# A minibinder against Paraburkholderia protein gp37

The starting design was a 69-residue minibinder of β-strands and helices, and it could not be placed with confidence anywhere on its target, protein gp37 from Paraburkholderia sp. WP4_3_2. All structures and binding outcomes here were predicted by computer from a modelled interface, and none was measured.

Target sequence: MSDPIHLAAMHECVDWVIVGGESGPHARPMHPTWALDLYEQCAGARVPFLFKQWGEWLPRTDVADIGARKPAGVWLSTEGHAYGDGLAAQREPGDGSMVRLGKKCAGRMLDGREHHAFPTVAA

Starting design: GIRILRVVEKGEYLEIELEAPASELKKIFSEEFIEELKDYGDDLEFNNEIIILQKVDGRDYRAYIRIRR

The predicted pose of the binder on its target:
Amino acid sequence: MSDPIHLAAMHECVDWVIVGGESGPHARPMHPTWALDLYEQCAGARVPFLFKQWGEWLPRTDVADIGARKPAGVWLSTEGHAYGDGLAAQREPGDGSMVRLGKKCAGRMLDGREHHAFPTVAA
Amino acid sequence: GIRILRVVEKGEYLEIELEAPASELKKIFSEEFIEELKDYGDDLEFNNEIIILQKVDGRDYRAYIRIRR
């Protein structure tokens, strides 16, 4: 993401953040740090964070071990440029290996857990 | 209902500000809402979004939505 979001710079107090990845035939991968950066800002500001879904593409590091299979994917730069197969040596240290498993299989586990926080209404 | 306050193109992004009751916010992800956005631009893809919500007057929310073009 070439224009990062800073919650502390928002005019009003932020009450809820929702992040989701692309689905469908032309879906593009979302870099894990784009979602994690917003999560960490939310955690620091005590703002509810909802991670909706990965979409079609999830990080290879989040794929459950299914034996010796190594599905092909892409390397994804932090600026959103996809290249290669995600298995060979990466060009930059921040590049993430992303695999396309489809929306159902990619799920919504971010950093090993679901993020399903909703804002509360004062009673 | 949903009130669209501002739609602005900023480089690779379309930025949308709107106000709605919490019960109406689920419509942001609906095909009906995407069809309403056609008046503000062609070829919109509502697939990669960041939604930031701020509570305003009473029970309404202001939503800041960023869509990659």

Each variant was made from the working design, the best one up to that point. Mutations always refer to the binder.

## Strand 3 and the turn into strand 4

The first variant combined N48->K and I52->V, both in strand 3, and was a poorer predicted binder. One mutation added a positive charge and the other shortened a hydrophobic side chain. Neither design had a reliable placement, so contacts could not explain the decline.

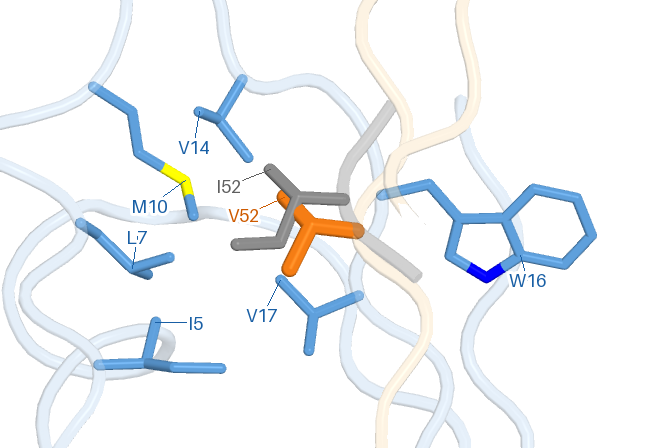
I52->V near target I5, M10 and V14, with the old side chain in gray, the new one in orange and target residues in blue. The close-ups each come from a single predicted structure, whose polar contacts are dashed; the description keeps to bonds found in a majority of the models.

Pairing I50->E with Q54->E also gave a poorer predicted binder. Strand 3 gained two negative charges, one at the expense of a hydrophobic side chain, but the placement stayed uncertain and their effects could not be separated.

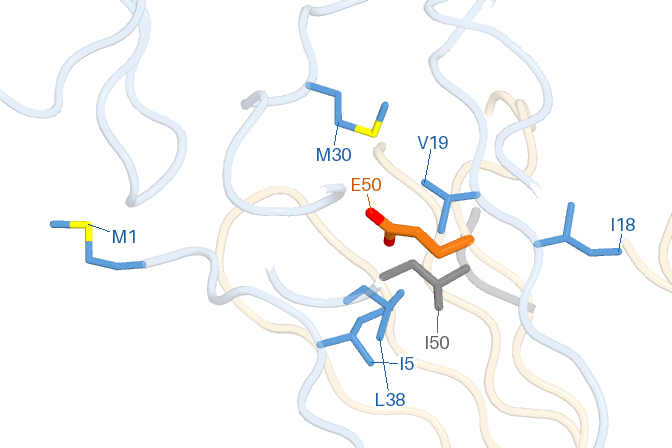
I50->E with target I5, V19, M30 and L38.

With Q54->I alone, the design was again a poorer predicted binder. Isoleucine generally suits β-strands, yet exchanging a polar amide for it did not help here, and there were no dependable contacts to show why.

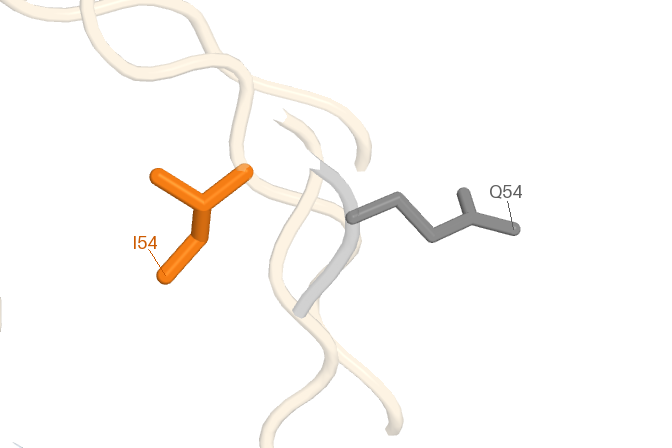
Q54->I, with the old binder laid onto the new pose and no target residue near enough to draw.

R59->Y, in the loop before strand 4, produced a comparable predicted binder and was not kept. Trading a positive charge for an aromatic ring left the binder's position unresolved.

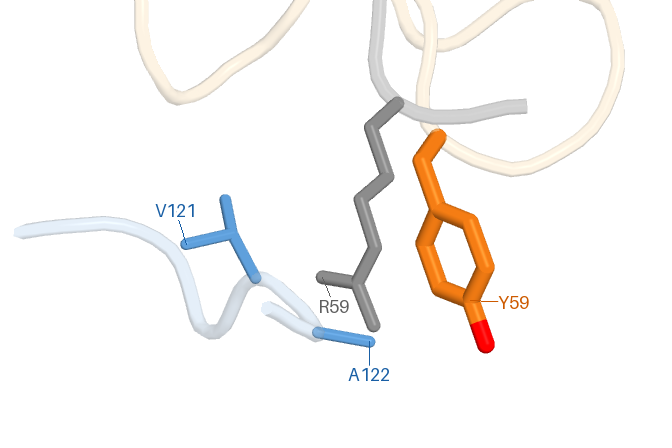
R59->Y beside target V121 and A122.

N47->D in strand 3 and D60->E in strand 4 together made neither a better nor a poorer predicted binder. The first added a charge with little change of shape, and the second lengthened an acidic side chain. The placement remained doubtful, and neither was retained.

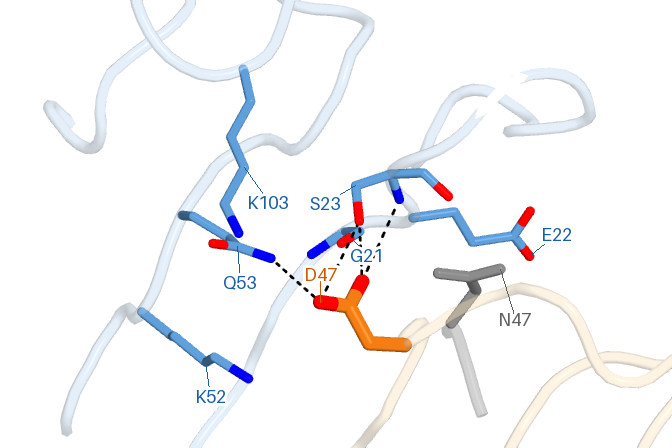
N47->D with target G21, E22, K52 and Q53.

Tried by itself, I50->E yielded a poorer predicted binder. Glutamate here was therefore unfavorable even without a mutation at position 54. A need for a hydrophobic side chain was a reasonable inference, though no trustworthy contacts backed it. The starting sequence remained the working design.

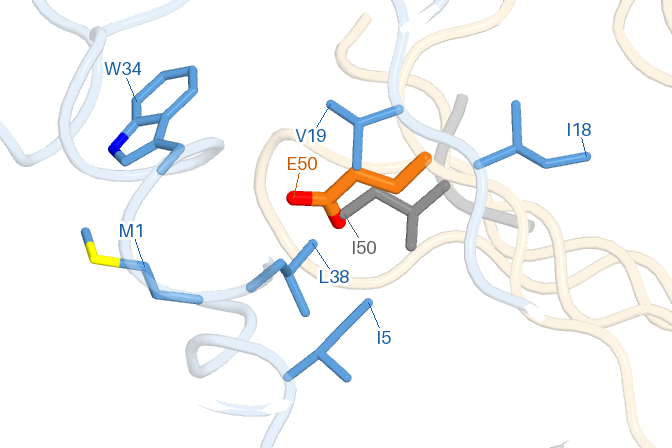
I50->E with target I5, V19, W34 and L38.

## Strand 3, its preceding loop and strand 2

The variant carrying L44->R in the loop and E49->Y in strand 3 was a better predicted binder and became the working design. The binder now had a defined position, with strand 3 hydrogen-bonded along a target strand as in a shared β-sheet. Binder Y49 paired its backbone with target G20 and also rested against that residue. Glycine has no side chain, so it leaves room for a flat ring to approach.

Binder R44 made no consistent contact with the target. This made the tyrosine the more obvious explanation, but the mutations arrived together and neither could be credited alone.

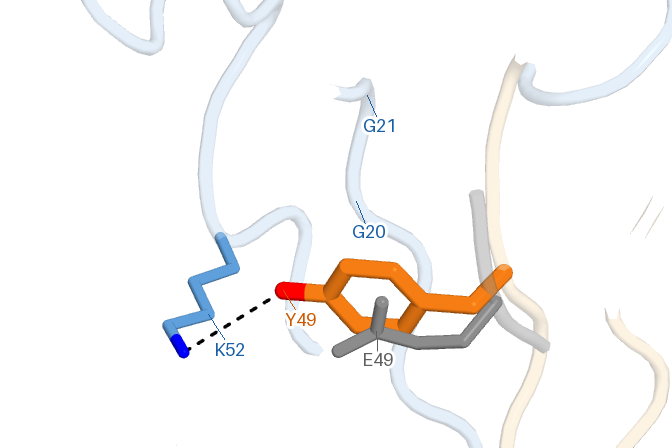
E49->Y beside target G20, G21 and K52.

Y49->N with L53->I resulted in a poorer predicted binder. Binder N49 kept the backbone bond to target G20 but lost the packing, while I53, like the leucine, paired with target D15 and W16 and lay against W16. Elsewhere, binder E31, K38 and N47 lost contacts with target Q53, E22 and R28, respectively. The result suggested that backbone pairing needed support from the surrounding side chains.

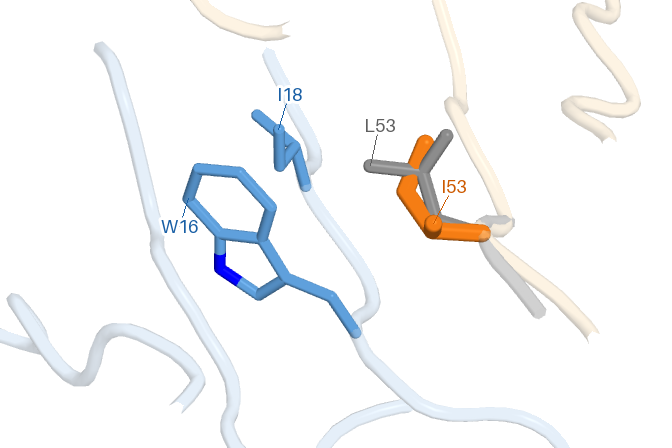
L53->I next to target W16 and I18.

Combining I52->L and L53->E made a far poorer predicted binder. Binder I52 had nestled against target I5, M10 and V14, and binder L53 against target W16, but the variant could no longer be placed reliably. Forcing a carboxylate against tryptophan was a plausible cause, although the altered branching at position 52 may also have mattered.

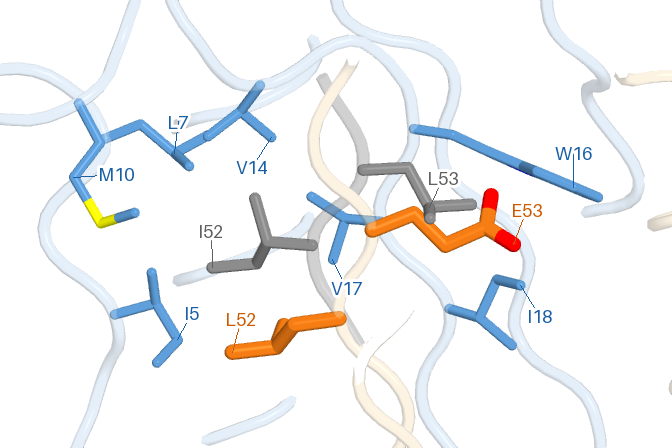
I52->L and L53->E with target I5, M10, V14 and W16.

In strand 2, Y13->L gave an about equally good predicted binder. Leucine lay against target D3 as tyrosine had, suggesting that the ring was dispensable. New contacts from binder E45 to target R28, and from binder N47 and N48 to target W34, brought no clear advantage. The working design kept Y13.

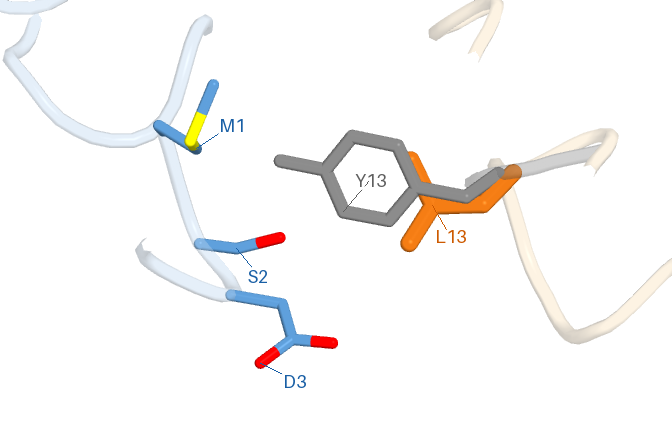
Y13->L near target M1, S2 and D3.

## Helix 1 and the middle of strand 3

F29->R, in helix 1, produced a far better predicted binder and was carried forward. Phenylalanine had lain against target W16 and I18, with a backbone hydrogen bond to target K52. Arginine preserved all of this and also reached target F118.

Although arginine is charged, its long aliphatic stem can cover hydrophobic surface, and its flat guanidinium group can lie against aromatic rings. Its extra reach across this patch was a likely source of the gain.

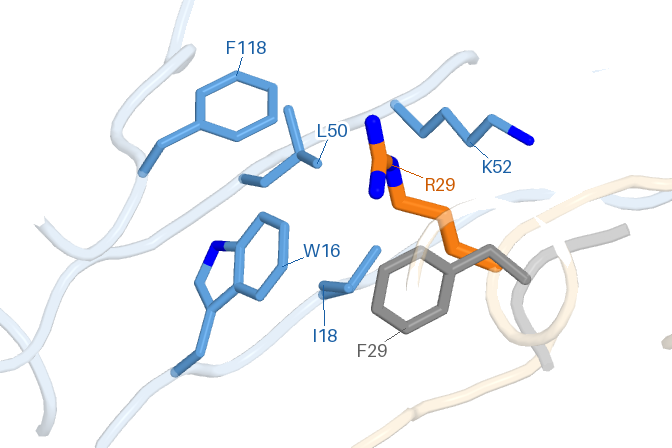
F29->R with target W16, I18, K52 and F118.

I50->V in strand 3, together with Y61->R in strand 4, led to a poorer predicted binder. Valine kept the isoleucine's contacts with target I5 and L38 and added V19. At position 61, packing against target V121 gave way to packing and a salt bridge with target D15.

Strand 3 also adjusted: binder I52 gained contact with target V17, and binder Q54 and K55 with target C13. Meanwhile, binder I51 lost its packing against target I18, and K55 its backbone bond to target D15. These losses may have outweighed the gains, but the contacts gave no clear explanation.

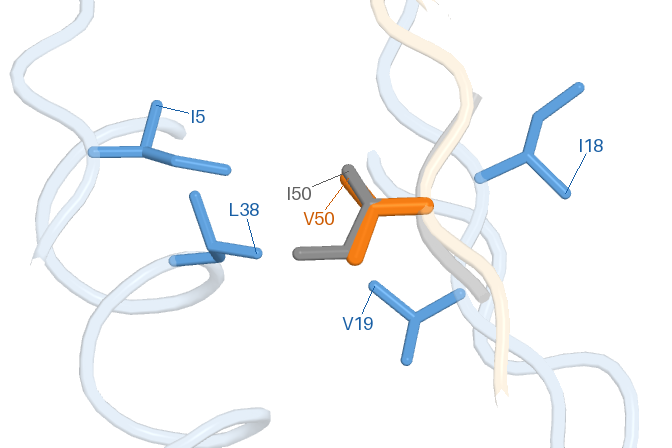
I50->V among target I5, I18, V19 and L38.

When R29->F was combined with I51->V, the design became a far poorer predicted binder. The restored phenylalanine no longer reached target F118, whereas binder V51 kept both the backbone bond and the packing with target I18. Binder R68 also came close to the similarly charged target R28. Given the large effect of position 29 alone, the reversion probably explained much of the drop.

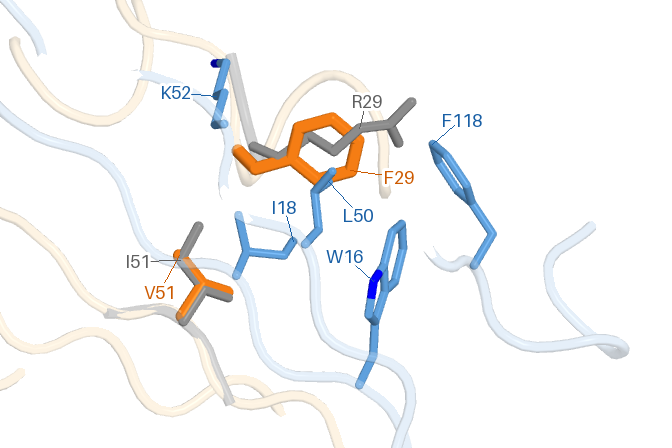
R29->F and I51->V with target W16, I18 and F118.

## The start of strand 3 and the C-terminal segment

N47->G, at the start of strand 3, and R69->F, at the C-terminus, gave a better predicted binder, and both entered the working design. Binder N47 had paired its backbone with target E22 and lain against target R28 and W34, while glycine only grazed E22 and R28. Binder R69 had scarcely met target R28, but F69 made a backbone hydrogen bond to it. Binder E45 also settled against R28, and binder Y49 gained a hydrogen bond to target K52.

Removing a positive charge near target R28 may have helped, as may the flexibility of glycine. Neither mutation was tested separately.

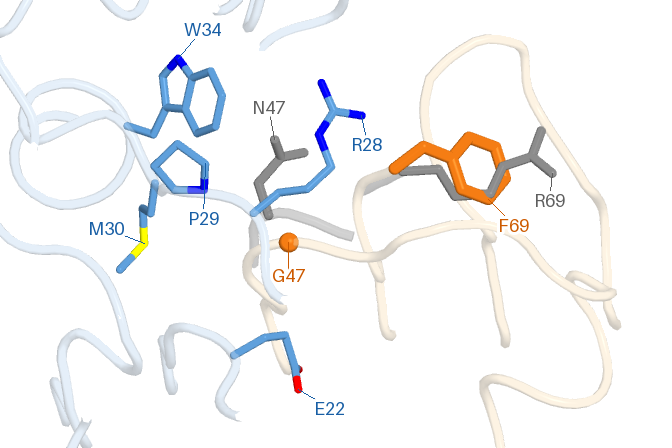
N47->G and R69->F with target E22, R28 and W34.

The variant with Y49->S and L53->V was a poorer predicted binder. Serine held the backbone bond to target G20 but lost the tyrosine's packing there and its hydrogen bond to target K52. Valine preserved the leucine's contacts with target D15 and W16. Farther away, binder Y13 lost its hold on target D3, and binder E31 switched its salt bridge from target K52 to K103. Like charges also met, with binder E15 near target D3 and binder R68 near target R28. The missing ring was again a plausible, unproven cause.

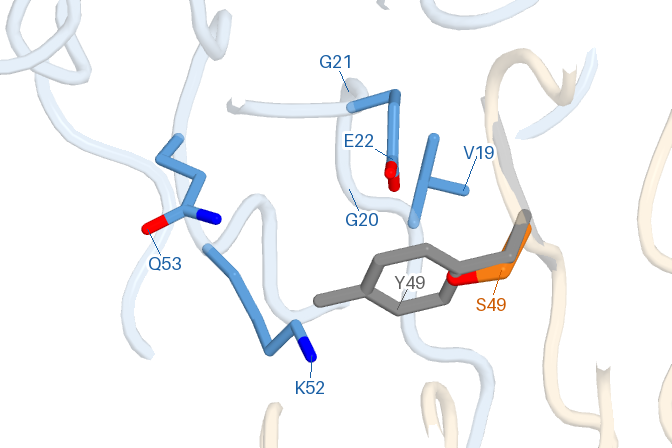
Y49->S beside target G20, G21 and K52.

Introducing Y49->K and I50->V made a far poorer predicted binder. Lysine still paired with and lay against target G20, but it put a positive charge beside target K52, where tyrosine had offered a hydrogen bond. Valine retained contact with target I5 and L38.

Binder Y13 lost its hydrogen bond to target D3, binder K38 its salt bridge to target E22, and binder E45 its packing with target R28. Binder I52 reached target L7, and binder R68 bonded to the backbone of target P29 while nearing the positive R28. Charge repulsion probably contributed, though the valine's share was unknown.

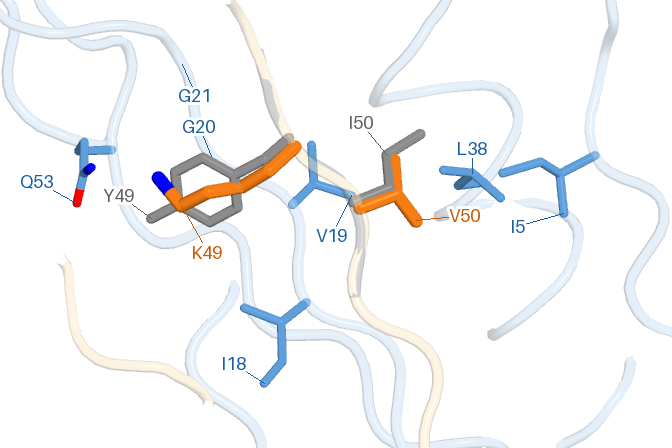
Y49->K and I50->V with target I5, V19, G20 and L38.

R66->H, in strand 4, left the design a poorer predicted binder. Arginine had formed a salt bridge with target D3, hydrogen-bonded to its backbone and rested on target I5. Histidine, shorter and mostly neutral, touched target M1 and I5 but made neither polar link, which likely explained the decline. Binder Y13 also lost its packing with target D3, and binder E31 and Y49 their links to target K52. New contacts from binder G47 to target E22 and binder Y64 to target M10 apparently did not compensate.

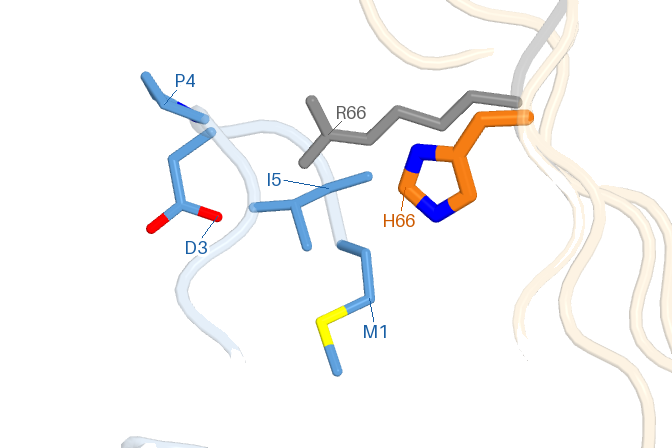
R66->H near target M1, D3 and I5.

## The whole interface

The best design overall carried F29->R, L44->R, N47->G, E49->Y and R69->F. It was a far better predicted binder than the starting design, and its interface was modelled with confidence.

Final design: GIRILRVVEKGEYLEIELEAPASELKKIRSEEFIEELKDYGDDREFGNYIIILQKVDGRDYRAYIRIRF

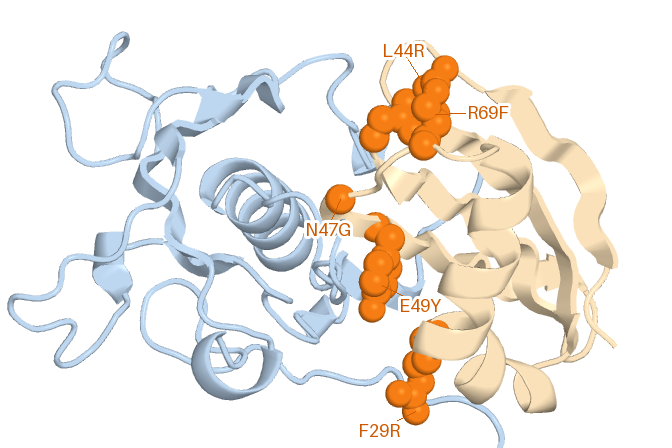
The final complex, with the target in pale blue, the binder in pale orange and side chains that differ from the start as orange spheres.

The predictions favored a binder that paired a strand with the target's own, joining the backbones of binder Y49, I51 and L53 to the target stretch from D15 to G20. Hydrophobic side chains accompanied that pairing: binder I50 against target I5 and L38, I51 against target I18, I52 against target I5, M10 and V14, and L53 against target W16.

Around this strand, single mutations gave the clearest support to two binder arginines: R29, reaching across target W16, I18 and F118, and R66, meeting the acidic target D3. Tyrosine was favored at binder position 49, where it could both cover target G20 and bond to target K52, although it was never varied alone. Glycine at 47 and phenylalanine at 69 were favored as a pair.

The predictions disfavored glutamate at binder position 50, isoleucine at 54 and histidine at 66. With less certainty, because the evidence came from paired mutations, they also argued against glutamate at 53, a small or positive side chain at 49, and trimming the strand's hydrophobic residues to valine.